The target is immunity protein 10 of a polymorphic toxin system from Streptomycetaceae. Its site spans several strands, the neighboring loops and part of a helix, and mixes acidic side chains with hydrophobic ones.

Target sequence: MAHEPLVTVETADFSVTYVLALDDDPETVEDVDAIIRARDSKKGWTATCMTPRMIAEEMDHRSTTGECAGGLYLRIPDIVIVREGGLDAMTRALVDLFGRYGMDTDVLPCFEDDEDEDD

The starting design, a 91-residue minibinder: SILEEIKEFIEEKFSDLEGVEYTVEIYDGKILVFQGYTTDEEVFQKLKKKGEEVAKELSKIKNLKVKIRERRSYLGGRIIIYSLIIIIKLR

Predicted complex (target, then binder):
């Protein structure tokens, strides 16, 4: 059964939209892209949420393709490593992260809505 | 809108790849998501190469943030589905 490709979860301080691939299951997904938007500002962030198992699998795959020096390293600038899969765990991680750093933080790559930033 | 122009550009760029199924959708007028997939690894390498070229061209546009990802999934535990995802966000 096909799943909705975008899933938006609302929290007290932000919304997060997860981008699901074709066969991802929201309850178990281990590698998902997230777009986070603050409720009270135009600020947003991106994250790549991955489990340790998926990181290892990705590095193993790159050893077979030769990418990243044969899987020697993995660099994902916006990674958030989450111990368990599923959007619930990933959302709880993001809530804790932004609770610690605040909604004006740059701990993840950030952006602002482009509604005439230059005047 | 600029995202609808980008959607047409993407559809044109990927229209001649055989063996690839894809979707391109715009969400909330601000996010465009391309997902292309195939079960054929050689076809996927062509998809990936074209996706990287498209993402590079779109990154030249100053009000866009472009992210490209590859994913793999397993159908029935035996068949690999290769997916390329391009996420485009208006800044």

Every structure and binding effect here is computed, not measured. Each variant is made from, and compared with, the best design so far, called the baseline.

## Variant 1

Is predicted binding diminished in the Q35I/K65Y/K67L variant?

Yes, greatly, and no reliable pose emerges. In the baseline, binder Lys67 forms salt bridges with target Asp33 and Asp78, which leucine cannot do. Binder Gln35 hydrogen-bonds to the target's Leu20 backbone, and binder Lys65 rests on target Thr46. Losing polar contacts is a plausible cause, though the mutations are not separated.

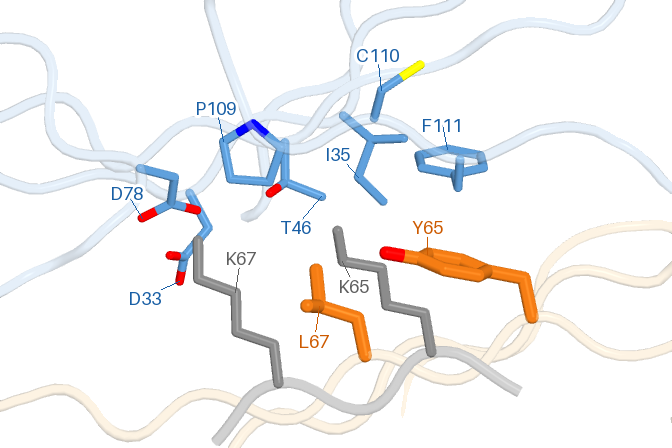
K67L and K65Y near target Asp33, Thr46 and Asp78, with old side chains gray, new ones orange and target residues blue. The close-ups each come from a single predicted structure, whose polar contacts are dashed; the text counts only contacts that most of the models share.

## Variant 2

Claim: Y37A/I87K improves on the baseline. Agree or disagree?

Disagree; it is predicted to bind far worse, with no dependable pose. Alanine removes the binder ring that lies against target Leu22. Lysine puts a charge where binder Ile87 meets target Val19 and Asp33, which may be costly despite the nearby acid.

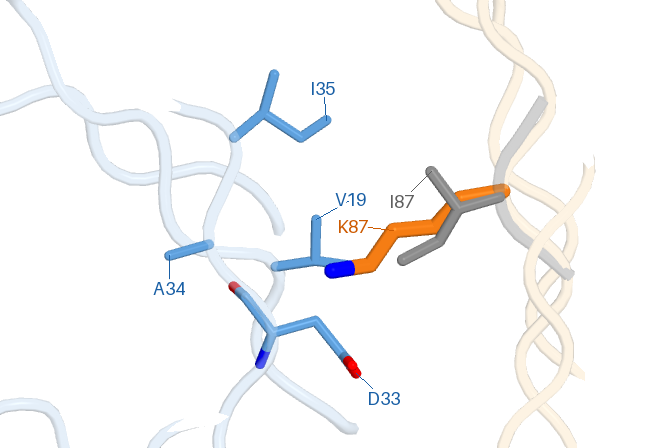
I87K laid onto the baseline pose, beside target Val19, Asp33 and Ile35.

## Variant 3

What happens to binding if K65N/R69Y/I85L is introduced?

Predicted binding falls sharply, and the binder's placement becomes uncertain. Tyrosine cannot reproduce the salt bridges from binder Arg69 to target Asp31 and Asp33. Disturbing the packing of binder Lys65 on target Thr46, or binder Ile85 on target Ala21, may also contribute.

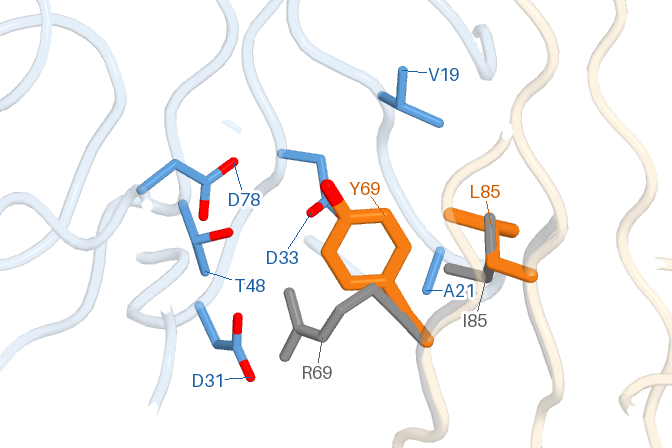
R69Y and I85L laid onto the baseline pose, near target Ala21, Asp31 and Asp33.

## Variant 4

Does E70R diminish binding?

Yes, modelled binding is weaker. Binder Glu70 sits near the like charge of target Glu67, and arginine turns that into a salt bridge. However, it also approaches target Arg62, and binder Ile85 loses contact with target Ala21. The reversal seems to trade one repulsion for another.

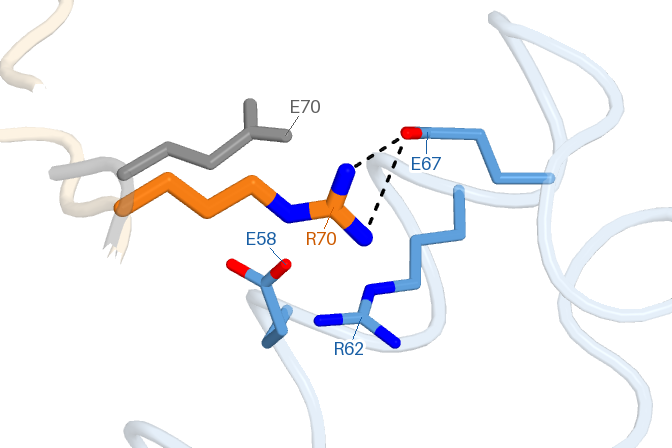
E70R among target Glu58, Arg62 and Glu67.

## Variant 5

Claim: K30W/R69Y makes a better binder. Agree or disagree?

Disagree; computed binding is far worse, and no trustworthy pose is found. Tryptophan removes binder Lys30's charge from beside target Arg37, but forfeits its salt bridges to target Asp113 and Glu115. Binder Arg69 is replaced again, as in variant 3, which casts suspicion on R69Y without isolating it.

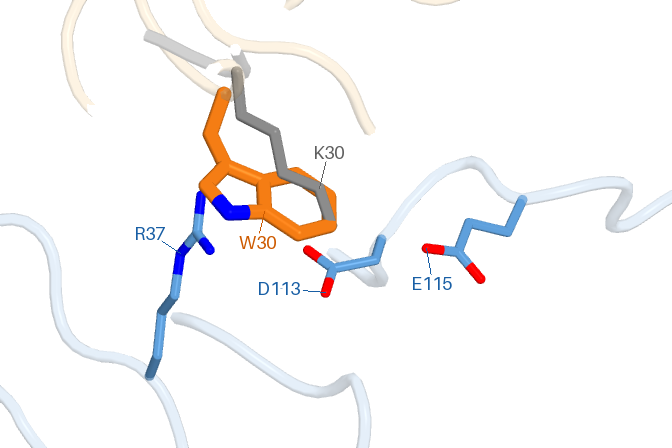
K30W laid onto the baseline pose, near target Arg37, Asp113 and Glu115.

## Variant 6

Suppose K67V is introduced alone. What happens to binding?

It is predicted to drop steeply, leaving no reliable pose. Besides pairing with target Asp33 and Asp78, binder Lys67 hydrogen-bonds to target Thr48 and the Ala47 backbone. Short, nonpolar valine can do none of this, so the lysine appears to be an anchor.

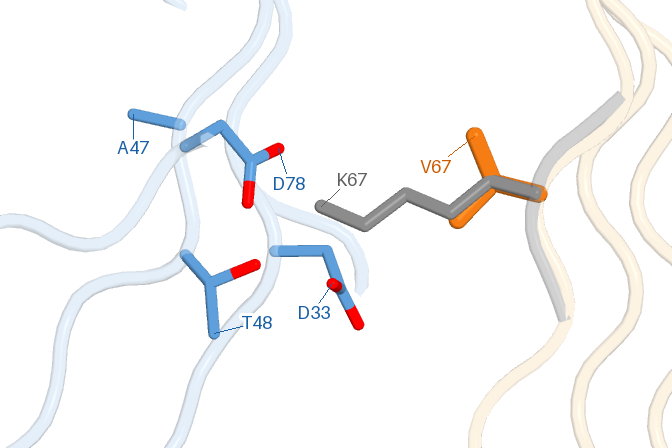
K67V laid onto the baseline pose, with target Asp33, Ala47, Thr48 and Asp78.

## Variant 7

Is binding diminished in the R72N/K89M variant?

No; predicted binding is enhanced, and this becomes the baseline. Binder Lys89 pairs with target Asp113 and touches Phe111, but lies near target Arg37. Methionine instead nestles against target Ile35, Thr46 and Phe111. Binder Asn72 loses the arginine's contacts with target His61, so better packing and less repulsion at position 89 are the likelier, though unproven, explanation.

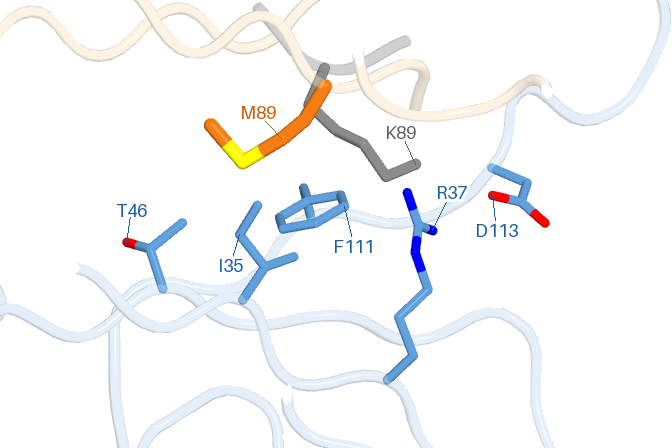
K89M with target Ile35, Arg37, Thr46, Phe111 and Asp113.

## Variant 8

Claim: L90K/R91Y outperforms the baseline. Agree or disagree?

Disagree; predicted binding is about equal, and the baseline stands. Binder residue 90 hydrogen-bonds to target Arg37 through its backbone with either side chain. Binder Tyr91 exchanges a backbone hydrogen bond with target Asp114 for packing against target Phe111, Glu112 and Asp113, apparently an even trade.

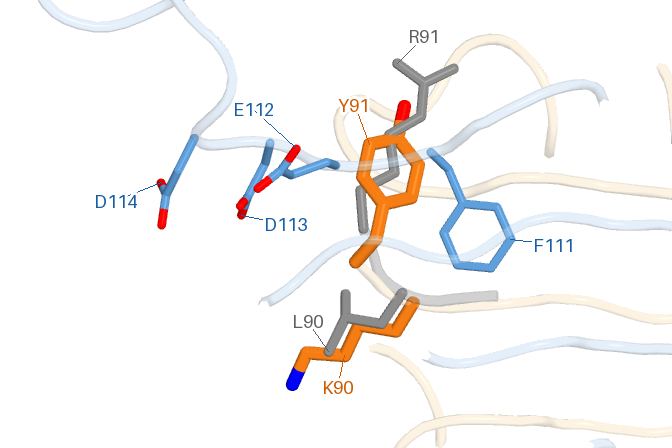
R91Y and L90K, with target Phe111 through Asp114.

## Variant 9

What happens to binding with Q35F?

Modelled binding increases, and the mutation is kept. Binder Gln35's hydrogen bond to the target's Leu20 backbone gives way to a ring resting on target Ala21. Although binder Val33, Ile81 and Ile85 lose some packing, this nonpolar stretch of the target seems to suit an aromatic side chain.

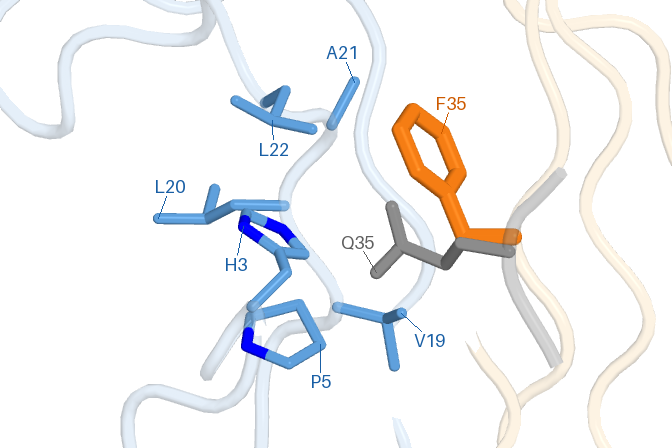
Q35F beside target Pro5, Val19, Leu20 and Ala21.

## Variant 10

Does K48N/R69H diminish binding?

Yes, severely in the prediction, and the pose is unresolved. Binder Lys48 pairs with target Glu67, and binder Arg69 with target Asp31 and Asp33. Asparagine is neutral and histidine mostly so, which suggests that these acids are left without charged partners.

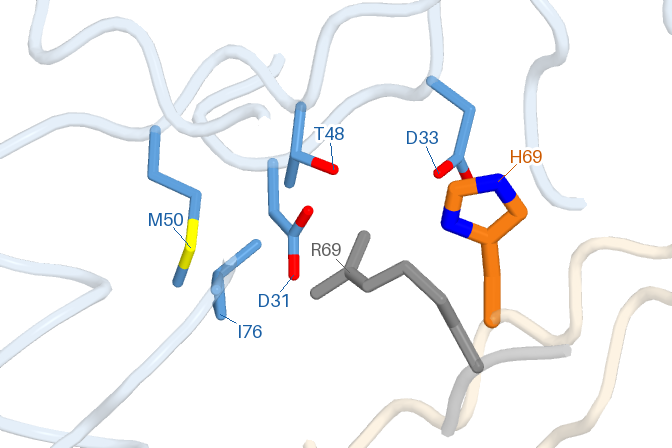
R69H laid onto the baseline pose, near target Asp31, Asp33 and Thr48.

## Variant 11

Claim: K30M/R71K/R91Y binds better than the baseline. Agree or disagree?

Agree, it is predicted to bind better, and all three mutations carry forward. Where binder Lys30 now only grazes target Arg37, methionine reaches target Leu6 and Ile35. Binder Lys71 keeps the arginine's links to target Asp24 and Asp31, but not those to Val19 and Asp33. Binder Tyr91 swaps a salt bridge with target Asp116 for packing on target Phe111 and Glu112. The pose also shifts, bringing binder Leu32 onto target Pro5, Leu6 and Val19, so no single mutation earns the credit.

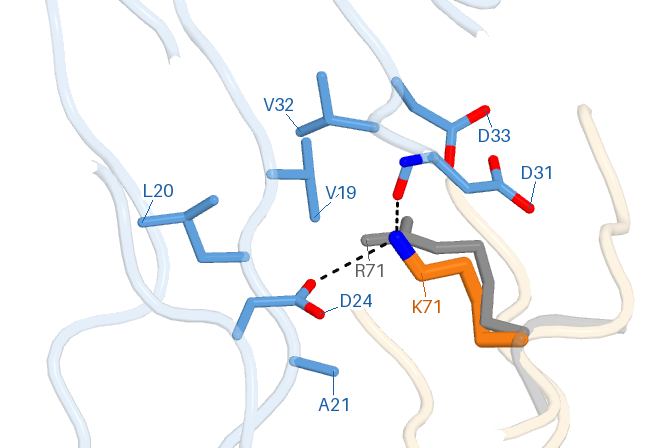
R71K with target Val19, Asp24, Asp31 and Asp33.

## Variant 12

If Y37H/E41Y is introduced, what happens to binding?

Computed binding stays about level, and neither mutation is kept. Binder His37 loses the tyrosine's contacts with target Leu22 and Asp23. Binder Tyr41 lies against target Thr65 and hydrogen-bonds to target Glu67, where glutamate hardly makes contact. The loss and gain may cancel.

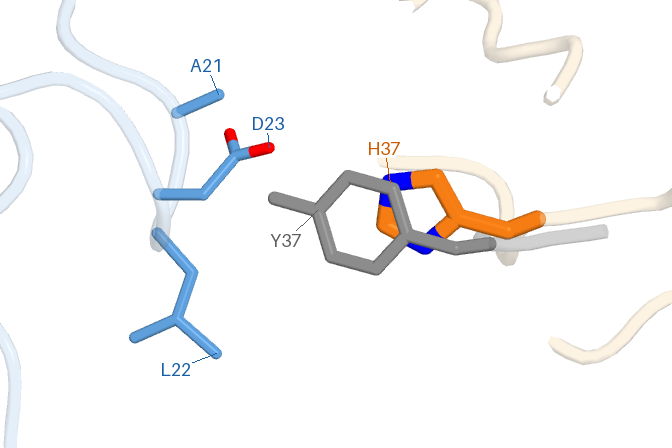
Y37H beside target Ala21, Leu22 and Asp23.

## Variant 13

Is binding diminished in the I2F/S83Y variant?

No; predicted binding improves, giving a new baseline. Binder Ser83 has no lasting target contact, whereas tyrosine reaches target Ala21 and Asp23, hydrogen-bonding to the latter's side chain and backbone. Binder Ile31 also takes over from Met30 against target Leu6 and Ile35. Binder position 2 stays off the interface, so Tyr83 is the probable contributor, though an indirect effect of Phe2 remains possible.

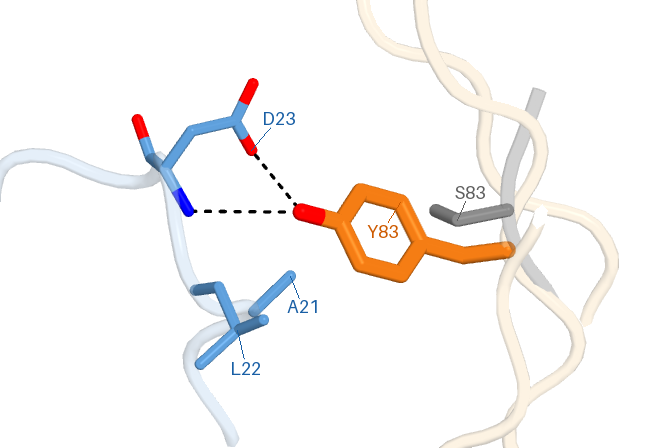
S83Y beside target Ala21, Leu22 and Asp23.

## Variant 14

Claim: F35Q/K62F/Y83D is an improvement. Agree or disagree?

Disagree; modelled binding is far worse. Binder Phe35 now covers target Pro5, Val19, Leu20 and Ala21, and glutamine recovers only its hydrogen bond to the Leu20 backbone. Binder Asp83 loses the tyrosine's hold on target Asp23 and may be repelled by it. Binder Phe62 drops the lysine's contact with target Glu117.

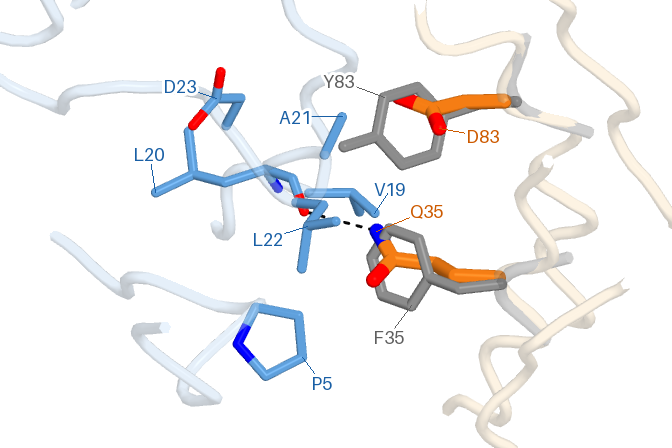
F35Q and Y83D, with target Pro5 and Val19 through Asp23.

## Variant 15

What does F35V/K71I do to binding?

Predicted binding decreases greatly, and the pose moves. Binder Val35 seems too short to reach the patch that phenylalanine covers. Binder Ile71 touches target Ala21, but gives up the salt bridge to target Asp24 and the hydrogen bond to the target's Asp31 backbone. Either loss could matter.

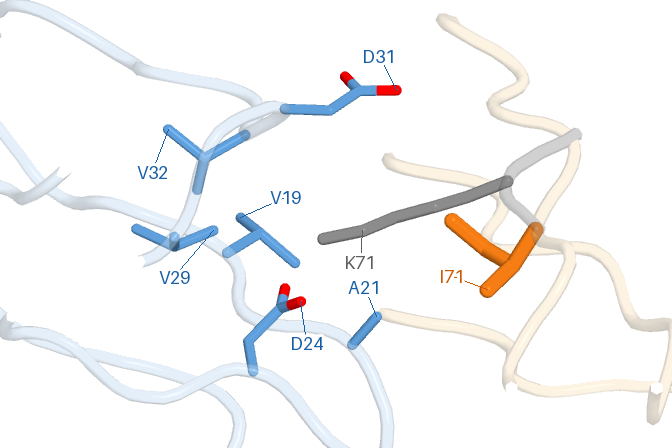
K71I near target Ala21, Asp24 and Asp31.

## Variant 16

Does E25Q/L90K diminish binding?

No, predicted binding is essentially undiminished, and the baseline stays. Binder Gln25 just brushes target His3, where glutamate has no steady contact, and binder residue 90 only skims target Arg37 before and after. Both side chains appear peripheral.

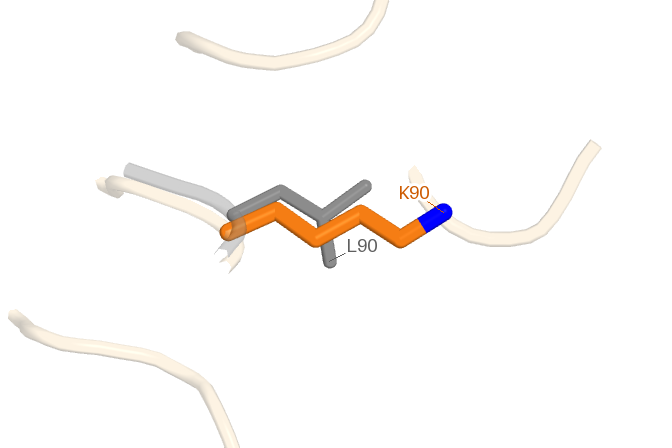
L90K, with no target residue close enough to be drawn.

## Variant 17

Claim: V33K/R69K/Y83I binds better than the baseline. Agree or disagree?

Disagree; it is expected to bind far worse. Binder Lys33 loses the valine's packing on target Leu6 and Val19, and binder Ile83 loses the tyrosine's contacts with target Ala21 and Asp23. The pose shifts, stripping binder Phe35 of much of its packing. Binder Lys69 still pairs with target Asp31 and Asp33, so the other mutations look more responsible.

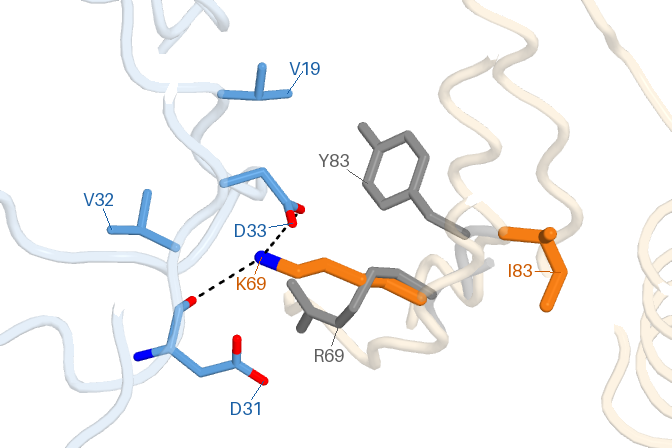
R69K and Y83I near target Val19, Asp31 and Asp33, with the old binder laid onto the new pose.

## Variant 18

Suppose F35M/Y74K is introduced. What happens to binding?

Computed binding decreases. Of the phenylalanine's partners, binder Met35 retains only target Ala21. Binder Tyr74 lies along the target helix at Met54, Glu57 and Glu58, hydrogen-bonding to the last, while lysine offers just a salt bridge to Glu57. That pairing apparently cannot repay the lost packing.

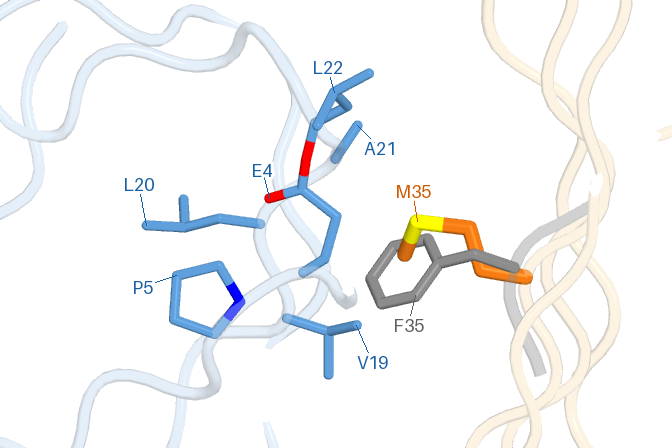
F35M beside target Pro5, Val19, Leu20 and Ala21.

## Variant 19

Is binding diminished in the Y83L/M89K variant?

Yes, predicted binding is weaker, and the pose shifts. Binder Leu83 keeps none of the tyrosine's contacts with target Ala21 and Asp23. Binder Lys89 leaves the target's Ile35, Thr46 and Phe111 patch and scarcely reaches Asp113. Both losses plausibly contribute.

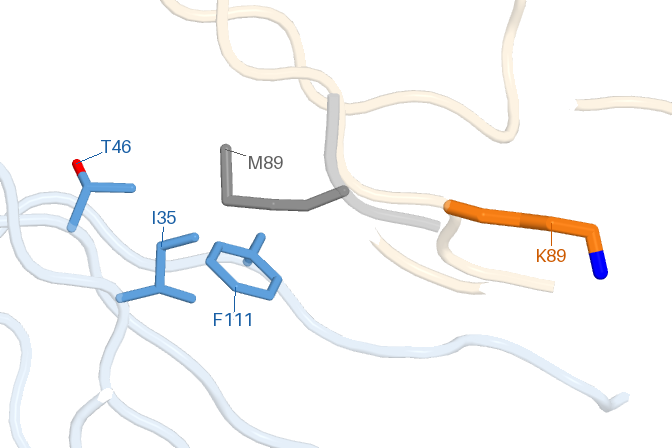
M89K with target Ile35, Thr46 and Phe111.

## What this target wants

The best design is variant 13, which carries I2F/K30M/Q35F/R71K/R72N/S83Y/K89M/R91Y. It is predicted to bind far better than the start, with a confidently modelled interface.

Its sequence: SFLEEIKEFIEEKFSDLEGVEYTVEIYDGMILVFFGYTTDEEVFQKLKKKGEEVAKELSKIKNLKVKIREKNSYLGGRIIIYYLIIIIMLY

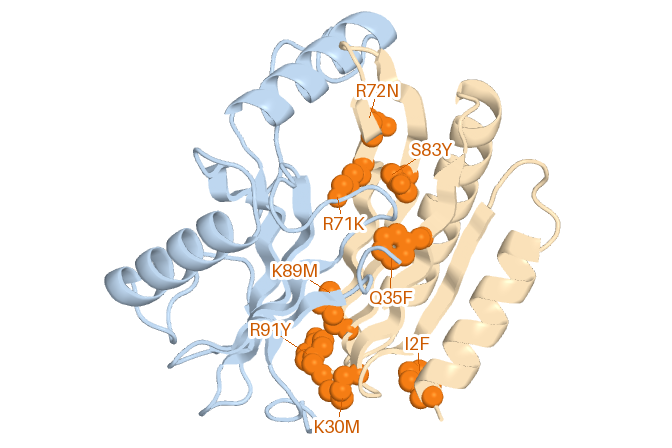
The final complex, with the target pale blue, the binder pale orange and side chains that differ from the start as orange spheres.

The predictions favor positive charges along the binder's third strand, facing the target's aspartates: Lys67 toward Asp33 and Asp78, Arg69 toward Asp31 and Asp33, and Lys71 toward Asp24. The evidence is clearest for Lys67, the only one of these mutated alone.

Around those charges, they favor nonpolar packing. Binder Phe35 covers target Pro5 and Val19 through Ala21, binder Val33 and Ile87 meet target Val19, and binder Met89 fits against target Ile35, Thr46 and Phe111. Tyrosines at binder positions 83 and 74 combine packing with hydrogen bonds, to target Asp23 and Glu58 respectively. Of these preferences, only Phe35 is isolated by a single mutation.

The predictions disfavor neutralizing the third strand's positive charges at 67, 69 and 71, replacing the aromatic rings at 35, 74 and 83, and putting lysine at binder positions 33, 87 or 89. Acidic as the target is, added positive charge is not automatically expected to help, particularly near target Arg37 or Arg62.